Client: The target is the KEOPS complex Pcc1-like subunit from Candidatus Verstraetearchaeota: MIIMEFPIKSKLIINIDDPILADNIYRILIPEVKTTKSSKISIVKNNDNNVILYIEAKTIPGLRAILNSYLRWINSCLDVFSLKEKCLQNK

The starting binder is an antibody Fv: VH: QVQLQQWGAGLLKPSETLSLTCAVYGGSGIYSTWSWIRQPPGKGLEWIGEIFNGGLPEYNPSLKSRVTISVDTSKNQFSLKLSSVTAADTAVYYCARTDSDDDGGRDVNWGQGTLVTVSS VL: DVVMTQSPLSLPVTPGEPASISCRSSQSLLDFAGNNRLDWYLQKPGQSPQLLIYLASNRASGVPDRFSGSGSGTDFTLKISRVEAEDVGVYYCMQDLFYPSTFGQGTKVEIK

Computed backbone of the complex, before any changes:
């Protein structure tokens, strides 16, 4: 067991109006969760419309980098979701 | 310029405890990492463990049950203890200090190494 | 543990010629800040390792500009544009993203 110490702890709550989209984002993000020397991250879906990220980091710049990465991944998920809906629309 | 000086007993019998100390002179940057690495003769490098700033030690899982690293910040020194040694622990042991800042700049300095031989 | 694989393991060189060493990791070394947490060290005969390159591509202080590092993710390269006699020794890559930190097997560079 590796013991990791992270003095900076944060909680990011992402409220997404569409619960199907919330579930899709959650499931896309989970495989990207990893623990490194500099961070410990966990993601939960609080039913309904909330995806919650618990982020522990060793430094403030490290926390900023983690937040930016997850926001980019969420945006990419939104782009893919929008494209799939356009492709599946009936004439 | 950061310089490291290390010392400790270099000849041990099986089952004894290896004990090394490393003193650091100088240093800069916002973050410090205090590391131990070893190298069996003629072989590669193995990371033993480290302490980031004043945090808790992190150890190589292969050694975790036998290793203790500690820092004495008042003396700018850190130490390695490795219990229950065998011939497989014969190696040159290095201390290393990493100094880093917020923008990713880093500097790593190593001690001269201490050959520790575990005899029969 | 992240496995670091270097090639070649032995590299005889002629002074004045270029040299290249490859390092591959079993996992991506790209961190959240966009840095590849891969360092290169040189251990000259009878000496402690010394840092050459940090974060895949940055030369450490005092390292000649004939040394350069490149690569991203899992594949990394150290290049020496013109090998000098003082460059002989064993070169190690090391990943610094995951505990435990792990080193490649080493590449022994020697004059042929």
């Amino acid at each position: 067991m590796i013991i990791m110490e992270f003095p900076i702890k944060s909680k990011l709550i992402i409220n997404i109006d569409d619960p199907i989209l919330a579930d899709n984002i959650y499931r896309i993000l989970i495989p990207e969760v990893k623990t490194t020397k500099s961070s410990k991250i966990s993601i939960v879906k609080n039913n309904d419309n909330n995806v919650i990220l618990y982020i522990e980091a060793k430094t403030i710049p490290g926390l900023r980098a983690i937040l930016n990465s997850y926001l980019r991944w969420i945006n990419s998920c939104l782009d893919v979701f929008s494209l799939k809906e356009k492709c599946l629309q009936n004439k | 310029q950061v310089q490291l000086q290390q010392w400790g007993a270099g000849l041990l019998k099986p089952s004894e405890t290896l004990s090394l100390t490393c003193a650091v002179y100088g240093g800069s940057g916002i973050y410090s990492t205090w590391s131990w690495i070893r190298q069996p003769p003629g072989k590669g490098l193995e990371w033993i463990g480290e302490i980031f700033n004043g945090g808790l030690p992190e150890y190589n899982p292969s050694l975790k049950s036998r290793v203790t690293i500690s820092v004495d910040t008042s003396k700018n020194q850190f130490s390695l203890k490795l219990s229950s040694v065998t011939a497989a622990d014969t190696a040159v042991y290095y201390c290393a200090r990493t100094d880093s800042d917020d923008d990713g700049g880093r500097d790593v300095n190593w001690g001269q190494g201490t050959l520790v031989t575990v005899s029969s | 543990d992240v496995v670091m694989t270097q090639s070649p393991l032995s590299l005889p060189v002629t002074p004045g010629e270029p040299a290249s060493i490859s390092c591959r990791s079993s996992q991506s070394l790209l961190d959240f800040a966009g840095n590849n947490r891969l360092d290169w060290y040189l251990q000259k005969p009878g000496q402690s390792p010394q840092l050459l390159i940090y974060l895949a591509s940055n030369r450490a202080s005092g390292v000649p500009d004939r040394f350069s590092g490149s690569g991203s993710g899992t594949d990394f390269t150290l290049k020496i544009s013109r090998v000098e006699a003082e460059d002989v020794g064993v070169y190690y890559c090391m990943q610094d993203l995951f505990y435990p930190s792990t080193f490649g097997q080493g590449t022994k560079v020697e004059i042929k």

Where do they meet?

Consultant: The site combines target loops, including Lys34 to Ser38 and Lys58 to Thr59, with a helical surface around Ala65 to Trp73. HC and LC mark the antibody's heavy and light chains, each numbered sequentially. All structures and binding changes here are computed predictions, not lab measurements.

Client: What does LC p.Asp96Tyr do, in CDR-L3?

Consultant: It scores far below the starting design. Asp96 lies against target Lys37 and forms a salt bridge with it. The mutant has no reliable pose, so its contacts are unknown, but losing that charge pairing is a plausible cause.

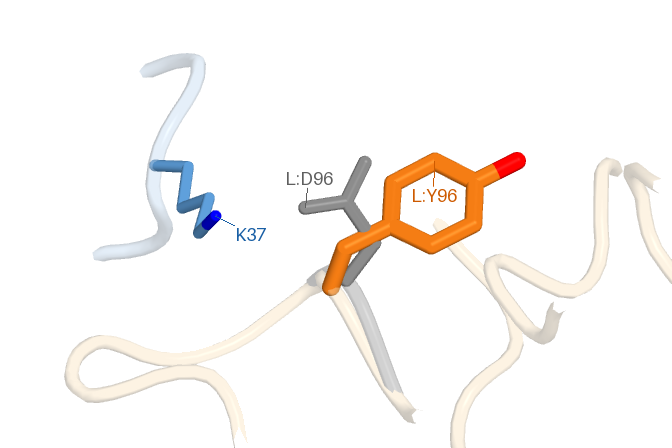
LC p.Asp96Tyr overlaid on the earlier pose near target Lys37, with the old side chain gray, the new one orange and the target blue. The close-ups each come from a single predicted structure, whose polar contacts are dashed; some don't hold up in repeat predictions, and the text doesn't count them.

Client: And LC p.Leu97Tyr, next door?

Consultant: It is predicted to be beneficial and becomes the best design so far. Leu97 touches target Thr36 and makes a backbone-to-backbone hydrogen bond with target Lys37. Tyrosine keeps both and also reaches target Lys34, probably because its broad ring covers more of the loop.

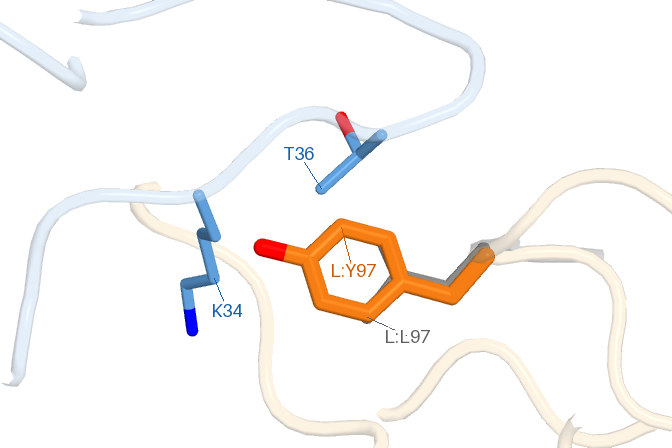
LC p.Leu97Tyr beside target Lys34 and Thr36.

Client: What about HC p.Phe52Trp with HC p.Gly55Asp, in CDR-H2?

Consultant: Predicted affinity is higher, and both mutations carry forward. Trp52 rests on target Lys58 and Thr59, as phenylalanine does. Gly55 grazes target Ile3, while Asp55 has no lasting contact. Elsewhere, HC Leu56 gains target Phe6, LC Arg37 hydrogen-bonds to target Ser38, and HC Glu58 gains target Met4 while escaping the like charge of target Glu5. The larger ring may settle the interface, but neither mutation is tested alone.

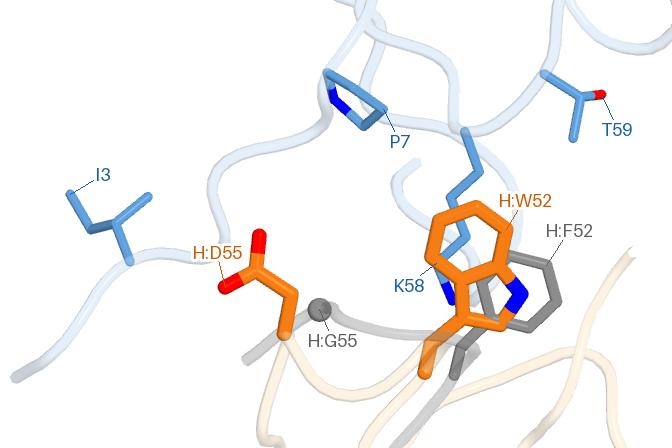
HC p.Phe52Trp and p.Gly55Asp with target Ile3, Pro7, Lys58 and Thr59.

Client: Suppose we combine HC p.Trp52Phe and LC p.Tyr97Asp?

Consultant: That mutant underperforms the best design so far in silico. Phe52 retains target Lys58 but loses Thr59. Asp97 keeps the backbone bond to target Lys37 but leaves Thr36, and the new HC Leu56 and LC Arg37 contacts disappear. Both side chains shrink, so reduced packing at either could be responsible.

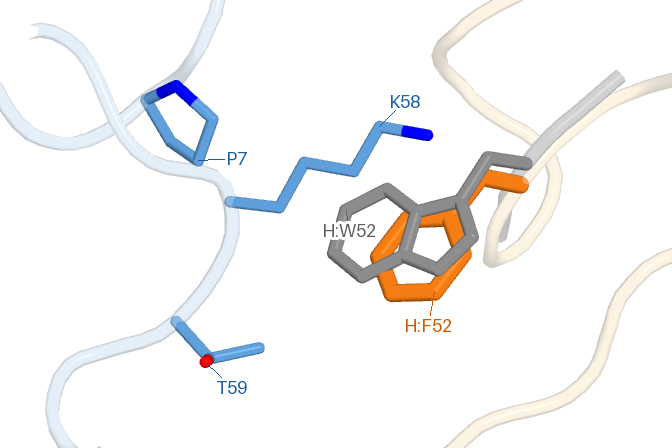
HC p.Trp52Phe near target Pro7, Lys58 and Thr59.

Client: How does LC p.Tyr99Asp fare, in CDR-L3?

Consultant: It is predicted to be deleterious. Tyr99 lies against target Met4 and Lys37 and hydrogen-bonds to target Lys58, whereas aspartate only brushes target Ile2 and Lys37. LC Asp96 also loses its packing on that lysine. Perhaps another negative charge is unwelcome among the acidic side chains already there.

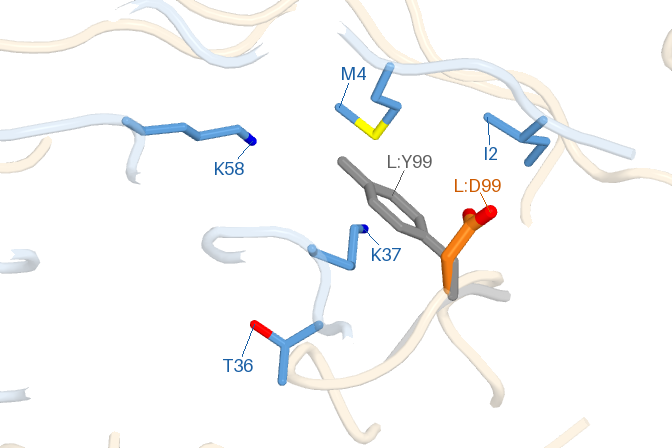
LC p.Tyr99Asp with target Met4, Lys37 and Lys58.

Client: What happens with HC p.Ile30Lys in CDR-H1 and LC p.Phe32Tyr in CDR-L1?

Consultant: The pair outperforms the best design so far in silico and takes its place. Neither residue at HC 30 makes a stable target contact. LC Phe32 sits against target Lys34, Ile41, Ala65, Ile66, Ser69 and Tyr70, with its backbone hydrogen-bonded to Ser69. Tyrosine keeps most of this, reaches target Trp73, and adds hydrogen bonds to target Tyr70 and the target Glu32 backbone. Its hydroxyl is an appealing explanation, though the pairing prevents firm credit.

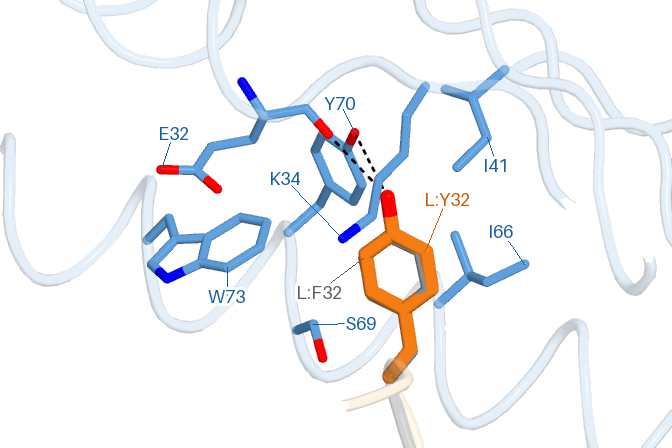
LC p.Phe32Tyr among target Glu32, Ile41, Ile66, Ser69, Tyr70 and Trp73.

Client: And HC p.Pro57Met, in CDR-H2, with LC p.Asp96Lys?

Consultant: Predicted affinity is much lower. Beforehand, Pro57 touches target Met4 and Asp96 pairs with target Lys37; afterward, no dependable pose emerges. Facing one lysine with another should be repulsive, which fits the tyrosine result at LC 96, but losing the rigid proline may also matter.

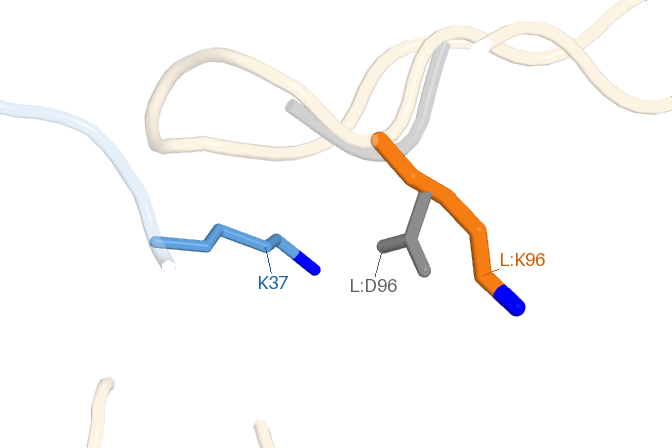
LC p.Asp96Lys overlaid on the earlier pose near target Lys37.

Client: What about LC p.Tyr99Asn?

Consultant: It is predicted to be neutral and is not adopted. Asparagine gives up the hydrogen bond to target Lys58 and only skims target Lys37, while HC Trp47 and Glu58 gain contact with Lys37, possibly compensating. The ring therefore seems dispensable, and the similarly sized aspartate's problem is more likely its charge. The bond from LC Arg37 to target Ser38 vanishes too, so it seems inessential.

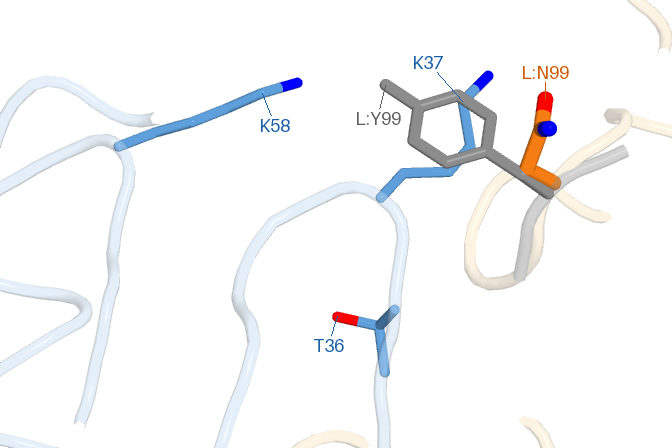
LC p.Tyr99Asn near target Thr36, Lys37 and Lys58.

Client: How about LC p.Tyr32Ser?

Consultant: This mutant scores below the best design so far. Serine touches only target Ala65 and Ile66, losing tyrosine's hydrogen bonds and its reach to target Lys34, Ile41, Tyr70 and Trp73. A hydroxyl apparently needs the ring to position it and fill this largely hydrophobic patch.

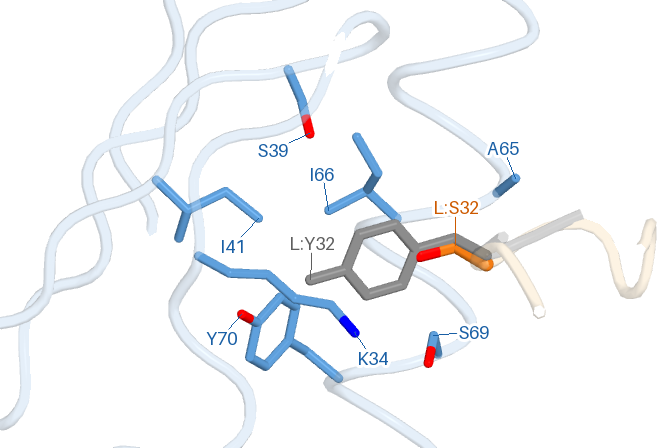
LC p.Tyr32Ser with target Ile41, Ala65, Ile66 and Tyr70.

Client: What do HC p.Trp52Ala and LC p.Phe98Gln, in CDR-L3, do together?

Consultant: They are predicted to be strongly deleterious. Ala52 keeps target Lys58 but loses Thr59, and Gln98 trades phenylalanine's packing on target Thr36 for glancing contact with Thr35 and Lys37. The binder shifts, bringing HC Tyr31 and Asp55 onto target Lys58 and taking HC Leu56 off it. Removing both rings may unseat the interface, though their separate effects are unknown.

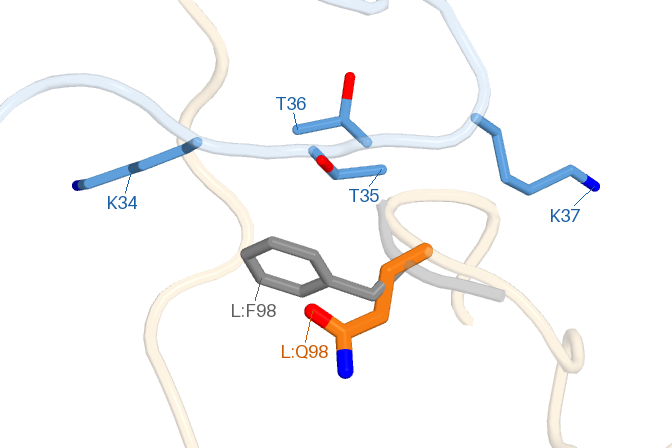
LC p.Phe98Gln beside target Lys34, Thr35, Thr36 and Lys37.

Client: And HC p.Tyr31Arg, in CDR-H1, with LC p.Phe98His?

Consultant: In silico, that underperforms by a wide margin. Arg31 touches target Thr59 just as tyrosine does, but His98 leaves target Thr36 and scarcely meets Lys37. HC Asp102 also loses target Pro61. Both polar replacements at LC 98 abandon Thr36, suggesting a preference for a hydrophobic ring, although each comes with another mutation.

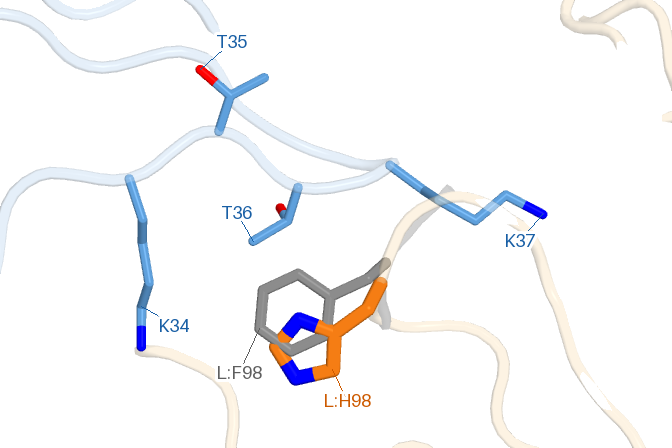
LC p.Phe98His beside target Lys34, Thr35, Thr36 and Lys37.

Client: What if we pair HC p.Glu50Asp in CDR-H2 with LC p.Ser101Glu in CDR-L3?

Consultant: Predicted affinity is lower. Asp50 preserves the salt bridge to target Lys37, and Glu101 replaces serine's hydrogen bond to it with a salt bridge. HC Glu58 forms one as well, but LC Asp96 loses its own. The acids may be competing for the lysine and repelling each other.

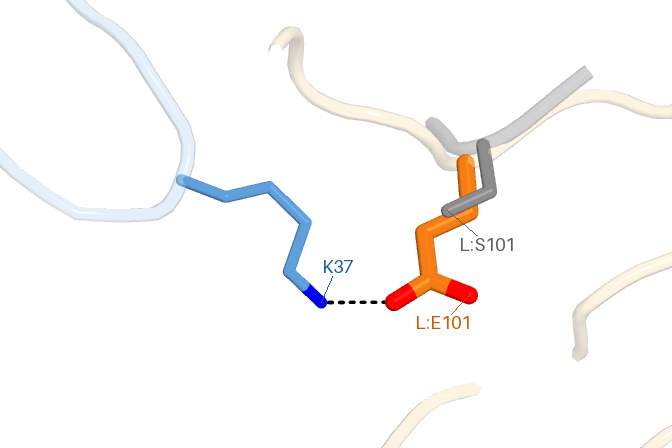
LC p.Ser101Glu next to target Lys37.

Client: How do HC p.Leu56Ser, in CDR-H2, and LC p.Tyr32Val compare?

Consultant: Together they score far below the best design so far. Leu56 covers target Met4, Phe6 and Lys58, while serine holds no consistent contact. Of tyrosine's interactions, Val32 retains only target Ile66 and the backbone bond to target Ser69. Thinner packing in these separate patches probably explains the drop, in unknown proportions.

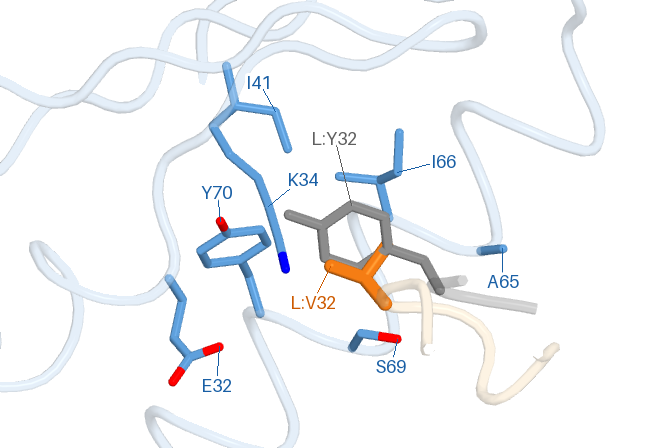
LC p.Tyr32Val among target Ile41, Ala65, Ile66, Ser69 and Tyr70.

Client: What about HC p.Asp102Ser, in CDR-H3?

Consultant: The mutation is predicted to be deleterious. Asp102 leans on target Pro61, and serine loses that contact, although HC Trp52 gains target Pro7. No salt bridge to the target is involved, so aspartate's extra reach may be what counts.

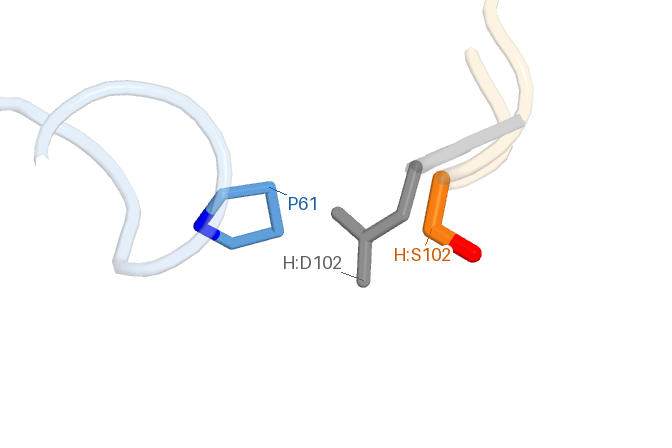
HC p.Asp102Ser near target Pro61.

Client: And LC p.Tyr32Phe with LC p.Tyr97Asp?

Consultant: The combination underperforms in silico. Phe32 fills much the same patch but loses the hydrogen bonds to target Glu32, Ser69 and Tyr70. Asp97 keeps its backbone bond to target Lys37 while giving up Lys34 and Thr36. This fits the earlier results at both positions without separating them.

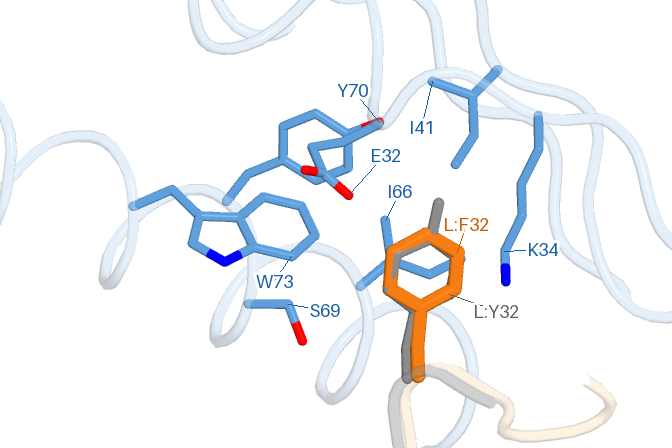
LC p.Tyr32Phe among target Glu32, Ile41, Ile66, Ser69, Tyr70 and Trp73.

Client: Which design comes out on top?

Consultant: The one carrying HC p.Ile30Lys, p.Phe52Trp and p.Gly55Asp with LC p.Phe32Tyr and p.Leu97Tyr. It scores far above the start, and its predicted interface is moderately confident.

Its sequence is: VH: QVQLQQWGAGLLKPSETLSLTCAVYGGSGKYSTWSWIRQPPGKGLEWIGEIWNGDLPEYNPSLKSRVTISVDTSKNQFSLKLSSVTAADTAVYYCARTDSDDDGGRDVNWGQGTLVTVSS VL: DVVMTQSPLSLPVTPGEPASISCRSSQSLLDYAGNNRLDWYLQKPGQSPQLLIYLASNRASGVPDRFSGSGSGTDFTLKISRVEAEDVGVYYCMQDYFYPSTFGQGTKVEIK

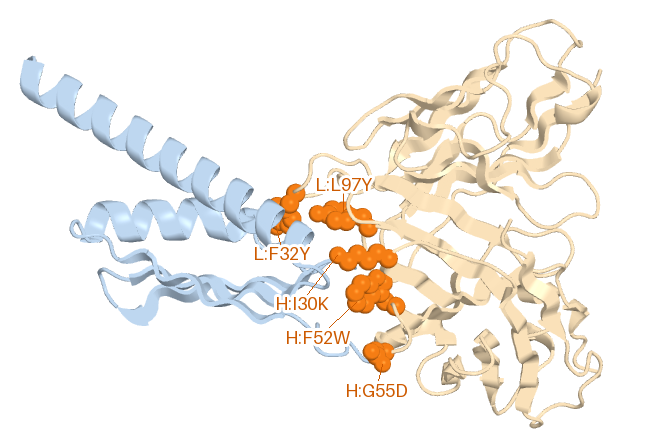
The final complex, with the target pale blue, the binder pale orange and side chains that differ from the start as orange spheres.

Client: So what does this target want from a binder?

Consultant: The predictions favor a balanced polar pocket for target Lys37, formed by LC Asp96, HC Glu50 and a neutral LC Ser101. Around it they favor aromatic side chains: tyrosine at LC 32 against the helical patch, and tyrosine at LC 97 along target Lys34 and Thr36. HC Asp102 is preferred over serine at target Pro61. LC Phe98 on target Thr36, HC Trp52 on target Lys58 and Thr59, and hydrophobic HC Leu56 also look useful, though that evidence comes from paired mutations. LC 99 accepts tyrosine or asparagine.

The predictions argue against replacing LC Asp96, crowding target Lys37 with extra acids, or swapping the rings at LC 32, 97 and 98 and HC 52 for smaller, more polar or charged side chains.